Design review of a nanobody against TsaE

A glutamate on a loop of the target met three side chains of the starting nanobody: a serine, an asparagine and a tyrosine. The target was the tRNA threonylcarbamoyladenosine biosynthesis protein TsaE from Alphaproteobacteria, and the site extended across neighbouring strands, helices and loops. All structures and binding changes described here were computational predictions, not experimental observations.

Target sequence: MMLENLAATEALAARLAALARPGDAILLSGELGAGKSAFARAFLRAAAGDPALEVPSPTFTLVQSYALPGGGQVHHLDLYRLGDASELAELGFEELAQDIMLIEWPERMDETPPGALRLQLSILDDDRREARLDGWEGRL

Starting nanobody (VHH) sequence: EVQLVESGGGVVQPGGSLRLSCVASRIPVSKLDVAWYRQTPGNQRDWLATIYTSGNTEYADSVKGRFTVSRDNAKNTVYLQMNSLRPEDTALYYCRDIWDGYWGQGTLVTVSS

Predicted structure:
């Protein structure tokens, strides 16, 4: 789908946040400048019900976790600096996977969570982006 | 269905160079984000480099400055140029479309004296 501007990226993020359930993962890929940070911020703000939520980058910490209003958590992972797959186990990935996960740089993973939504953002021009989605077919 | 086939592996001495090929069929390689990985026995595959449809590239820290990924649209091929090879670069090398979850058979690179 075409995303005409930043607001369209943010609207997609909010829509997907409303559909996400515990045990779900969203795999967010795309090159630098494709809108991944804007997507992640809008997703987490919508999921937490807090439009002013501070969303720091988890690039160095690998994981940042956020409480949901109804209980449970959403985990924002950025795997850019993942050394090897054993680091996922050390982060407690199996426990994180019971909640909602938003995962940047999923290409660092050898295997991805089954049933995950795959979302790729691509640059079309200065303002426009393209989103490719696969998964969650019956829920979208 | 997209198929990406790795080739060009072989035996090379430390400090040597080797160029791997990743040939696409059924879809122009220019429409794919293509990534290279390598695997040693008993370990998961490690990401090395990506070339995006835009032509932009990203590299793992372990190979920056030694490995270069490039694309030749006329040959429908992505290359991995490997320079200054070390024994620890010995591995089975794979390419794939980042979107697609399938793995090929890989091409074996052995760096030994």
């Amino acid at each position: 789908m075409m995303l005409e501007n930043l607001a369209a990226t943010e609207a997609l993020a909010a829509r997907l946040a409303a559909l996400a359930r515990p045990g779900d993962a969203i795999l967010l890929s795309g090159e630098l400048g494709a809108g991944k940070s804007a997507f992640a911020r809008a997703f987490l703000r919508a999921a937490a019900g807090d439009p002013a939520l501070e969303v720091p980058s988890p690039t160095f910490t690998l994981v940042q976790s956020y409480a949901l209003p109804g209980g449970g958590q959403v985990h924002h992972l950025d795997l850019y600096r993942l050394g090897d797959a054993s680091e996922l186990a050390e982060l407690g990935f199996e426990e994180l996977a019971q909640d909602i996960m938003l995962i940047e740089w999923p290409e660092r993973m050898d295997e991805t969570p089954p049933g995950a939504l795959r979302l790729q953002l691509s640059i079309l021009d200065d303002d426009r982006r393209e989103a490719r989605l696969d998964g969650w077919e019956g829920r979208l | 269905e997209v198929q990406l086939v790795e080739s060009g592996g072989g035996v090379v001495q430390p400090g040597g160079s080797l160029r791997l090929s990743c040939v696409a069929s059924r879809i122009p390689v220019s429409k794919l984000d293509v990534a290279w990985y390598r695997q040693t026995p008993g370990n998961q595959r490690d990401w090395l480099a990506t070339i995006y449809t835009s032509g932009n590239t990203e590299y793992a820290d372990s190979v920056k400055g030694r490995f270069t990924v490039s694309r030749d649209n006329a040959k429908n091929t992505v290359y991995l140029q490997m320079n200054s090879l070390r024994p620890e670069d010995t591995a089975l090398y794979y390419c794939r479309d980042i979107w697609d979850g399938y793995w090929g058979q890989g091409t074996l690179v052995t760096v030994s004296s």

Residues were numbered sequentially along each chain, not by an antibody scheme. The glutamate was target Glu31, and its partners were Tyr52, Ser54 and Asn56 in the binder's CDR2. Trp99 in CDR3 lay against the target's strands, while the binder's framework reached target Glu107, Arg108 and Asp110. Each round altered the best design so far, called the parent sequence, and was judged against it.

In round 1, predicted binding dropped with Ser54Ala. The CDR2 serine had formed a hydrogen bond with target Glu31, which the methyl group of alanine could not supply. Losing that bond was a plausible cause, but the variant could not be placed reliably on the target, so its contacts were unknown. Serine stayed.

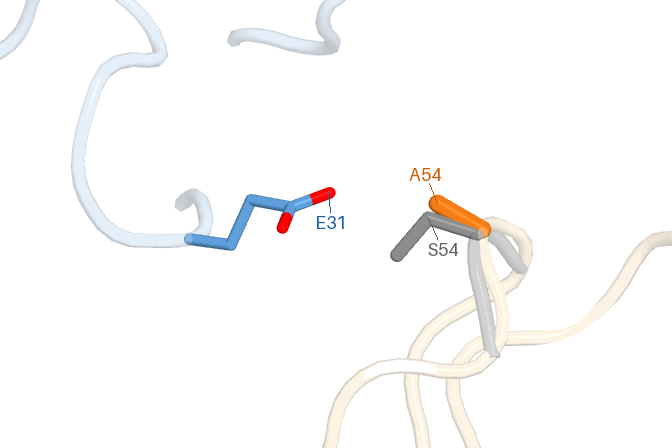
Ser54Ala overlaid on the parent's pose near target Glu31, with the old side chain in gray, the new one in orange and the target in blue. Here and below, any dashes link polar atoms that lie close in one sampled model; the text counts only contacts that most of the models share.

In round 2, modelled affinity after Asn56Asp stood below that of the parent sequence. This CDR2 asparagine had also hydrogen-bonded to target Glu31. Aspartate replaced a donor with a negative charge, which may have been unfavourable in this version of the loop, although no dependable pose emerged to show it. The substitution was set aside.

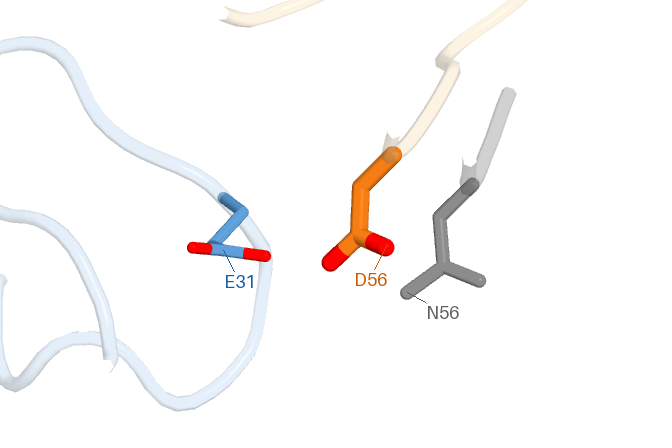
Asn56Asp beside target Glu31.

With Asp33His and Tyr52Asp in round 3, the computed association seemed to deteriorate. Asp33 in CDR1 had hydrogen-bonded to target Gln120, and Tyr52 in CDR2 had rested against target Gly30 and Glu31. The variant's placement was uncertain. Either the bulkier histidine or the exchange of an aromatic ring for an acid near the glutamate could have been responsible, and neither was kept.

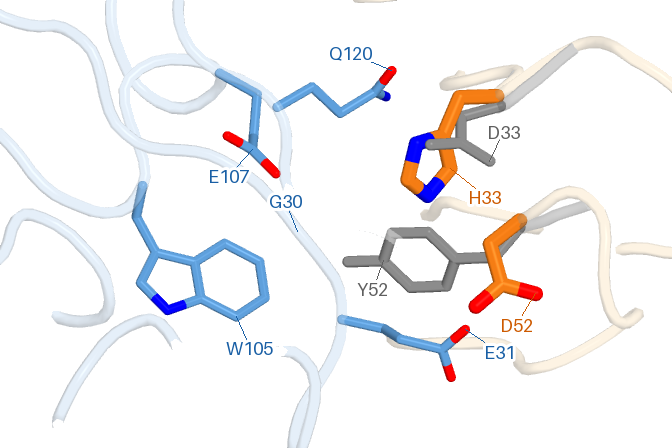
Asp33His and Tyr52Asp overlaid on the parent's pose, with target Gly30, Glu31, Trp105, Glu107 and Gln120.

In round 4, Gly101Ala was predicted to be binding-neutral. The CDR3 glycine had made no lasting contact with the target, and alanine only grazed target Arg118. There appeared to be room for a methyl group at this edge of the interface, but little for it to do. The parent sequence was retained.

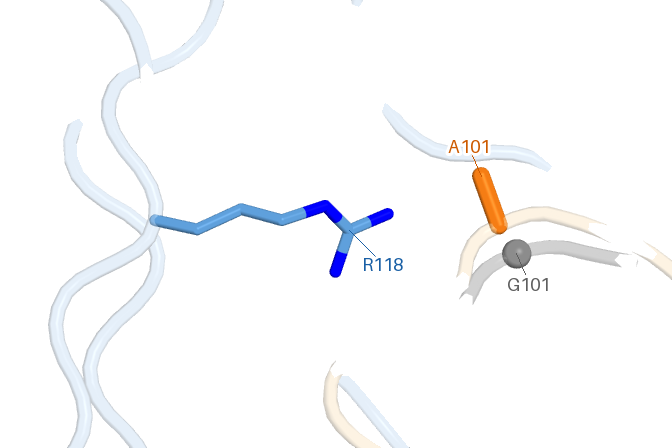
Gly101Ala near target Arg118.

Given Ser54Gly and Trp99Ser in round 5, predicted binding fell. Binder Trp99 had made a backbone hydrogen bond to target Arg118 and had lain across that residue, Gln120, Arg132, Leu133 and Asp134. Serine was probably too small to cover this surface, but the binder also lost the Ser54 hydroxyl facing target Glu31. With two changes and no reliable pose, the cost could not be apportioned, and both were discarded.

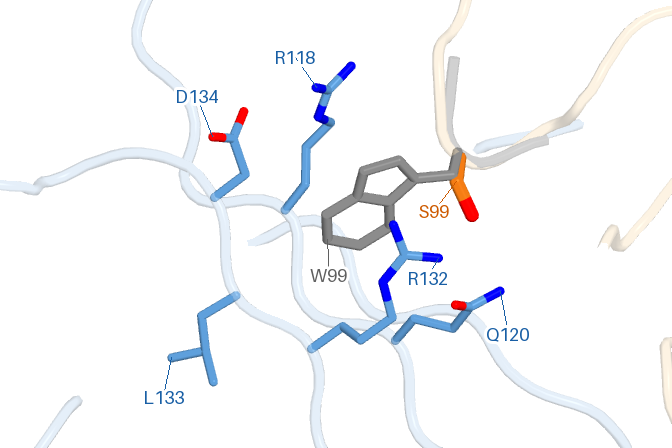
Trp99Ser overlaid on the parent's pose, with target Arg118, Gln120, Arg132, Leu133 and Asp134.

In round 6, computed affinity after Lys31Arg stood far above that of the parent sequence. Neither the lysine nor the arginine at this CDR1 position held a steady contact with the target at this stage. Elsewhere, binder Arg45 gained a backbone hydrogen bond to target Asp110, and binder Glu58 lost its packing against target Trp105. These shifts did not explain so large a gain. Arg31 was carried forward.

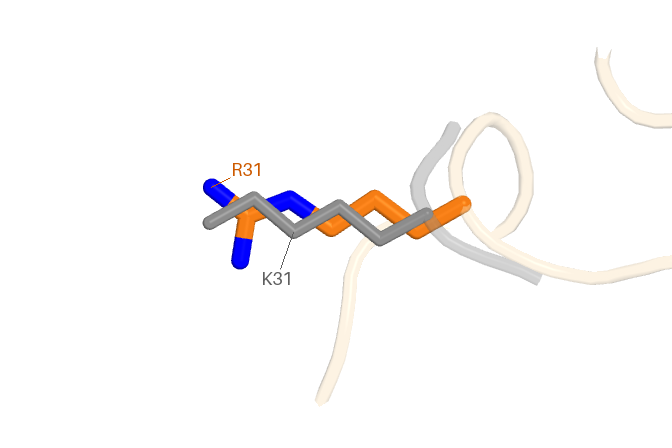
Lys31Arg, with no target residue near enough to be drawn.

With Trp99Phe in round 7, the modelled association seemed to improve. Phenylalanine kept the backbone hydrogen bond to target Arg118 and covered the same residues as tryptophan, which suggested that a single ring was enough and perhaps fitted more easily. Binder Gln44 gained a hydrogen bond to the backbone of target Ser86, while binder Asp33 lost its bond to target Gln120. Phe99 joined the parent sequence.

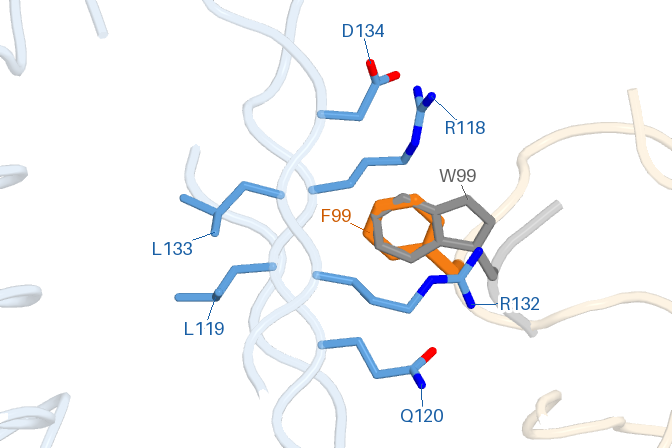
Trp99Phe among target Arg118, Leu119, Gln120, Arg132, Leu133 and Asp134.

In round 8, Ser54Gly and Glu58Asn together helped predicted binding. Glycine held target Glu31 through a backbone hydrogen bond, so that contact did not require a hydroxyl. In the parent's model, Glu58 of CDR2 had lain against target Trp105 and formed a salt bridge with target Arg108, whereas asparagine merely brushed target Tyr80. Binder Arg31 gained a backbone hydrogen bond to target Gln120, and binder Asp33 and Tyr52 gained packing against target Gln120 and Gly30, respectively. Better seating of the loops may have outweighed the lost salt bridge. Both substitutions were adopted, with neither credited alone.

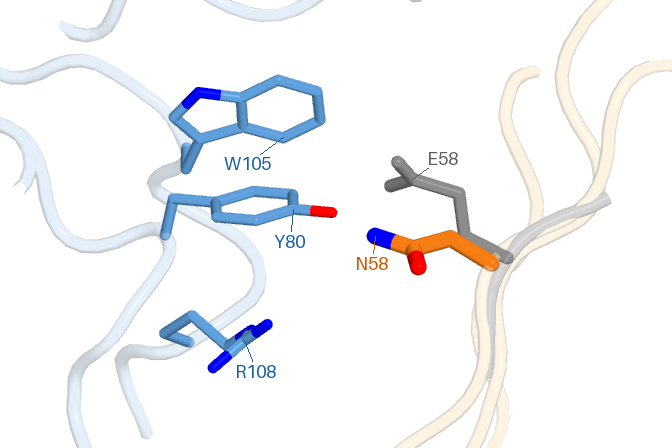
Glu58Asn with target Tyr80, Trp105 and Arg108.

In round 9, computed binding dropped sharply with Gly101Tyr. The CDR3 glycine had by then been just within reach of target Arg118, and tyrosine only skimmed target Glu111 and Thr112. Salt bridges from binder Arg31 to target Glu130 and from binder Asp97 to target Arg132 disappeared, as did the packing of binder Gln44 against target Asp110. Arg31 instead met target Arg132, gaining packing and a backbone hydrogen bond but bringing two positive charges together. The large ring seemed to disturb the wider interface, and glycine stayed.

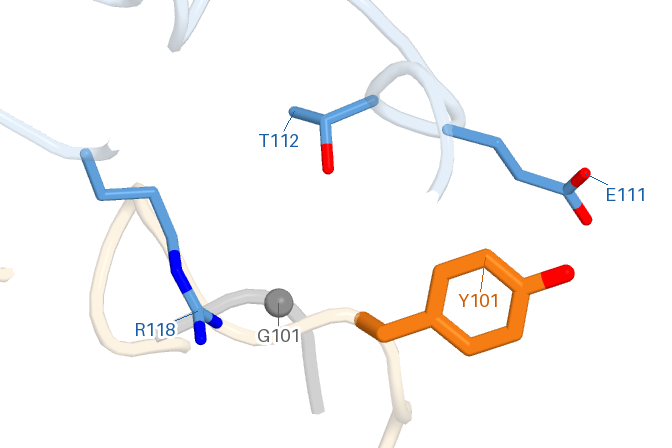
Gly101Tyr with target Glu111, Thr112 and Arg118.

In round 10, predicted affinity after Asp33Ala stood far below that of the parent sequence. The CDR1 aspartate had sat against target Gln120, which alanine scarcely reached. Binder Phe99 picked up contact with target Ser29, but binder Arg31 lost its backbone bond to Gln120, and framework Tyr37 and Gln44 lost their packing against target Glu107 and Asp110. The longer, polar side chain may have helped position the binder as a whole, and it was retained.

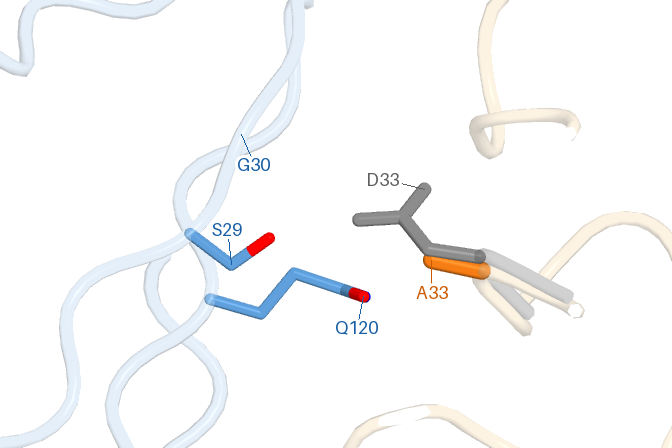
Asp33Ala with target Ser29, Gly30 and Gln120.

With Asn56Asp and Ile98Val in round 11, the computed association seemed to strengthen. Valine in CDR3 rested against target Glu107 as isoleucine had, while Asp56 exchanged a hydrogen bond to target Glu31 for a close approach of like charges. Since Asn56Asp alone had fared worse in round 2, valine was the likelier source of the gain. However, the parent sequence had since changed, and the contacts offered no clear explanation. Both substitutions were carried forward.

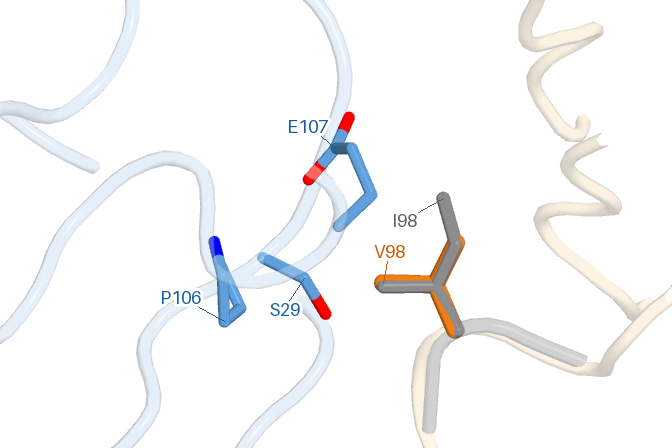
Ile98Val with target Ser29, Pro106 and Glu107.

In round 12, Gly54Asp and Asp56Gly hindered modelled binding. The pair effectively moved an acid along CDR2. Asp54 lost the glycine's backbone hydrogen bond and pressed its negative charge against target Glu31, while Gly56 made no persistent contact. Repulsion may have been harder to escape at position 54, although altered loop flexibility could also have contributed. Neither change was kept.

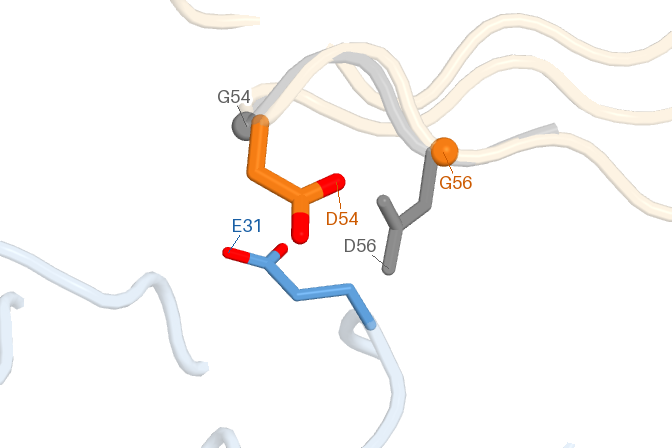
Gly54Asp and Asp56Gly around target Glu31.

Given Asp33Asn in round 13, predicted binding stayed about level. Where the CDR1 aspartate had packed against target Gln120, asparagine made only light contact with it and with target Ser29 and Gly30. Binder Thr53 also lost a hydrogen bond to target Ser122. Set beside the alanine result, this suggested that size and polarity mattered more than charge at position 33. The parent sequence kept its aspartate.

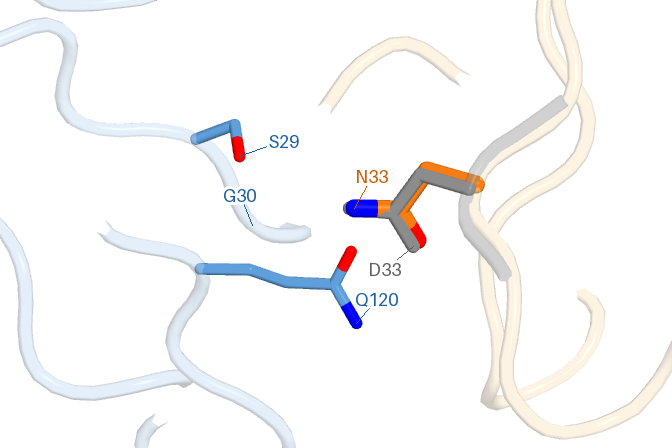
Asp33Asn with target Ser29, Gly30 and Gln120.

In round 14, expected affinity after Val98Ala stood below that of the parent sequence. Both CDR3 side chains lay against target Glu107, so no change of partner accounted for the decline. Branched valine probably covered the nonpolar stem of that glutamate more fully than a lone methyl group could. Valine remained.

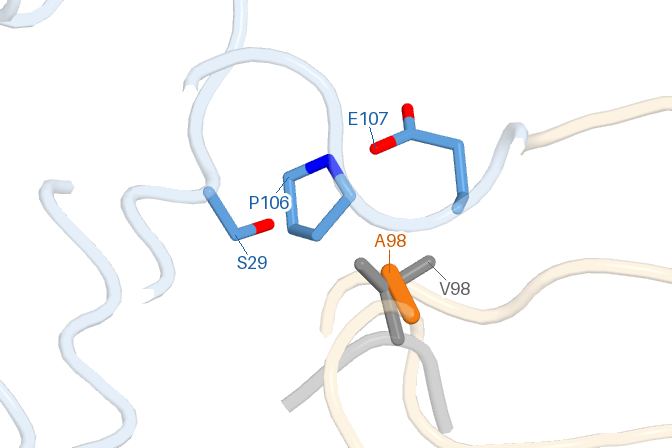
Val98Ala with target Ser29, Pro106 and Glu107.

With Gly54Lys and Phe99Tyr in round 15, the modelled association seemed to deteriorate greatly. Binder Gly54 had bonded to target Glu31 through the backbone, and binder Phe99 had covered target Arg118 to Gln120 and Arg132 to Asp134. The variant gave no trustworthy pose. Lysine offered a complementary charge but may have been too bulky for the loop, and the tyrosine hydroxyl may have lacked room or a partner. The two effects could not be separated, and the pair was rejected.

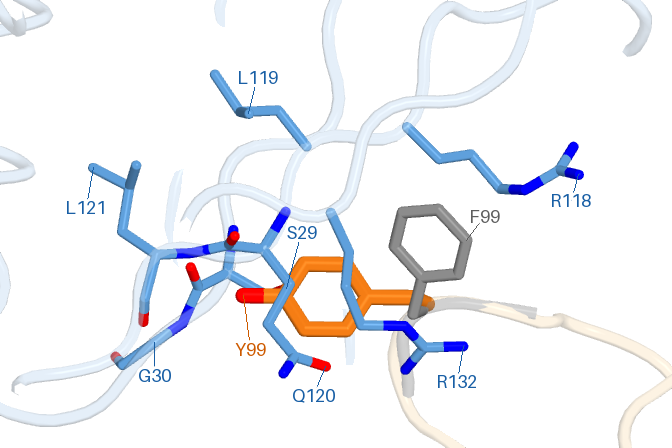
Phe99Tyr overlaid on the parent's pose, with target residues including Arg118, Leu119, Gln120 and Arg132.

In round 16, Asp33Ala and Asp56Asn severely hindered predicted binding. Binder Asn56 regained its hydrogen bond to target Glu31 and packed against it, but Ala33 only grazed target Ser29 and Gln120. Binder Arg31 traded its links to target Gln120 and Glu130 for a backbone bond to target Arg132, and binder Gln44 lost its packing against target Asp110. New contacts from binder Trp47 to target Trp105 and from binder Thr50 to target Glu107 did not compensate. Round 10 pointed to the alanine as the probable cause, and the parent sequence stood.

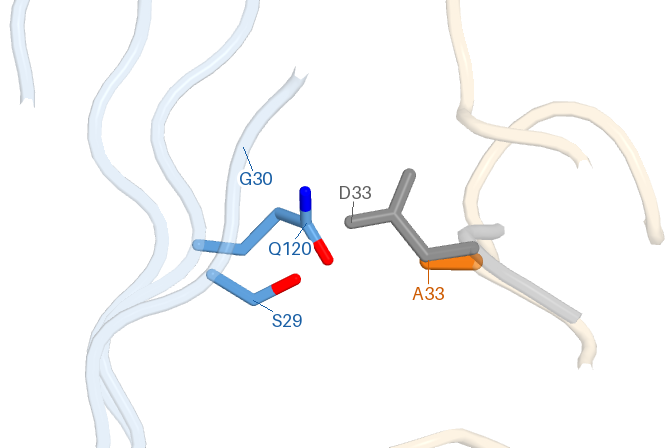
Asp33Ala beside target Ser29, Gly30 and Gln120.

The best design was the one from round 11, carrying Lys31Arg, Ser54Gly, Asn56Asp, Glu58Asn, Ile98Val and Trp99Phe. It was predicted to bind far better than the starting nanobody, and its interface was modelled with confidence.

Final sequence: EVQLVESGGGVVQPGGSLRLSCVASRIPVSRLDVAWYRQTPGNQRDWLATIYTGGDTNYADSVKGRFTVSRDNAKNTVYLQMNSLRPEDTALYYCRDVFDGYWGQGTLVTVSS

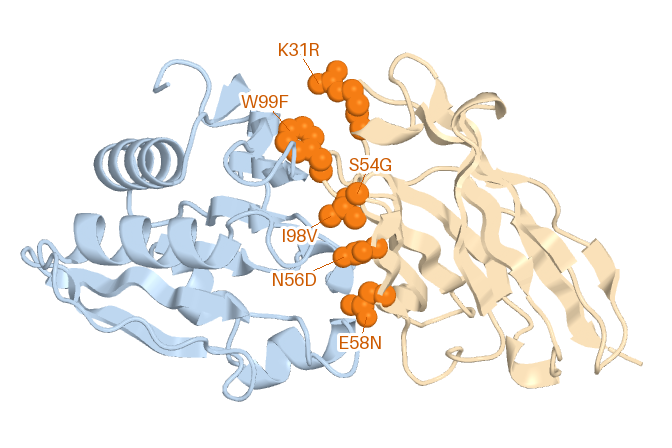
The whole final complex, with the target in pale blue, the binder in pale orange and the side chains that differ from the start as orange spheres.

Against the target's strands, the predictions favored an aromatic ring at binder position 99, with phenylalanine ahead of tryptophan, and aspartate or asparagine at 33 facing target Gln120. They strongly favored arginine over lysine at binder position 31, which in the final model formed a salt bridge with target Glu130, while binder Asp97 paired with target Arg132. Against target Glu107 they preferred valine to alanine at binder position 98. Near target Glu31, the best design used Tyr52 for packing and Gly54 for a backbone hydrogen bond, although Gly54, Asp56 and Asn58 were never shown to help individually. Binder Tyr37, Gln44, Arg45, Trp47, Arg96 and Trp103 held the target stretch from Glu107 to Glu111 and were never varied.

The predictions argued most clearly against alanine at binder position 33 and a bulky tyrosine at 101, where glycine or alanine sufficed. They also disfavored alanine at 54 and, on the weaker evidence of paired substitutions, a charged side chain at 54, histidine at 33, aspartate at 52, and serine or tyrosine at 99.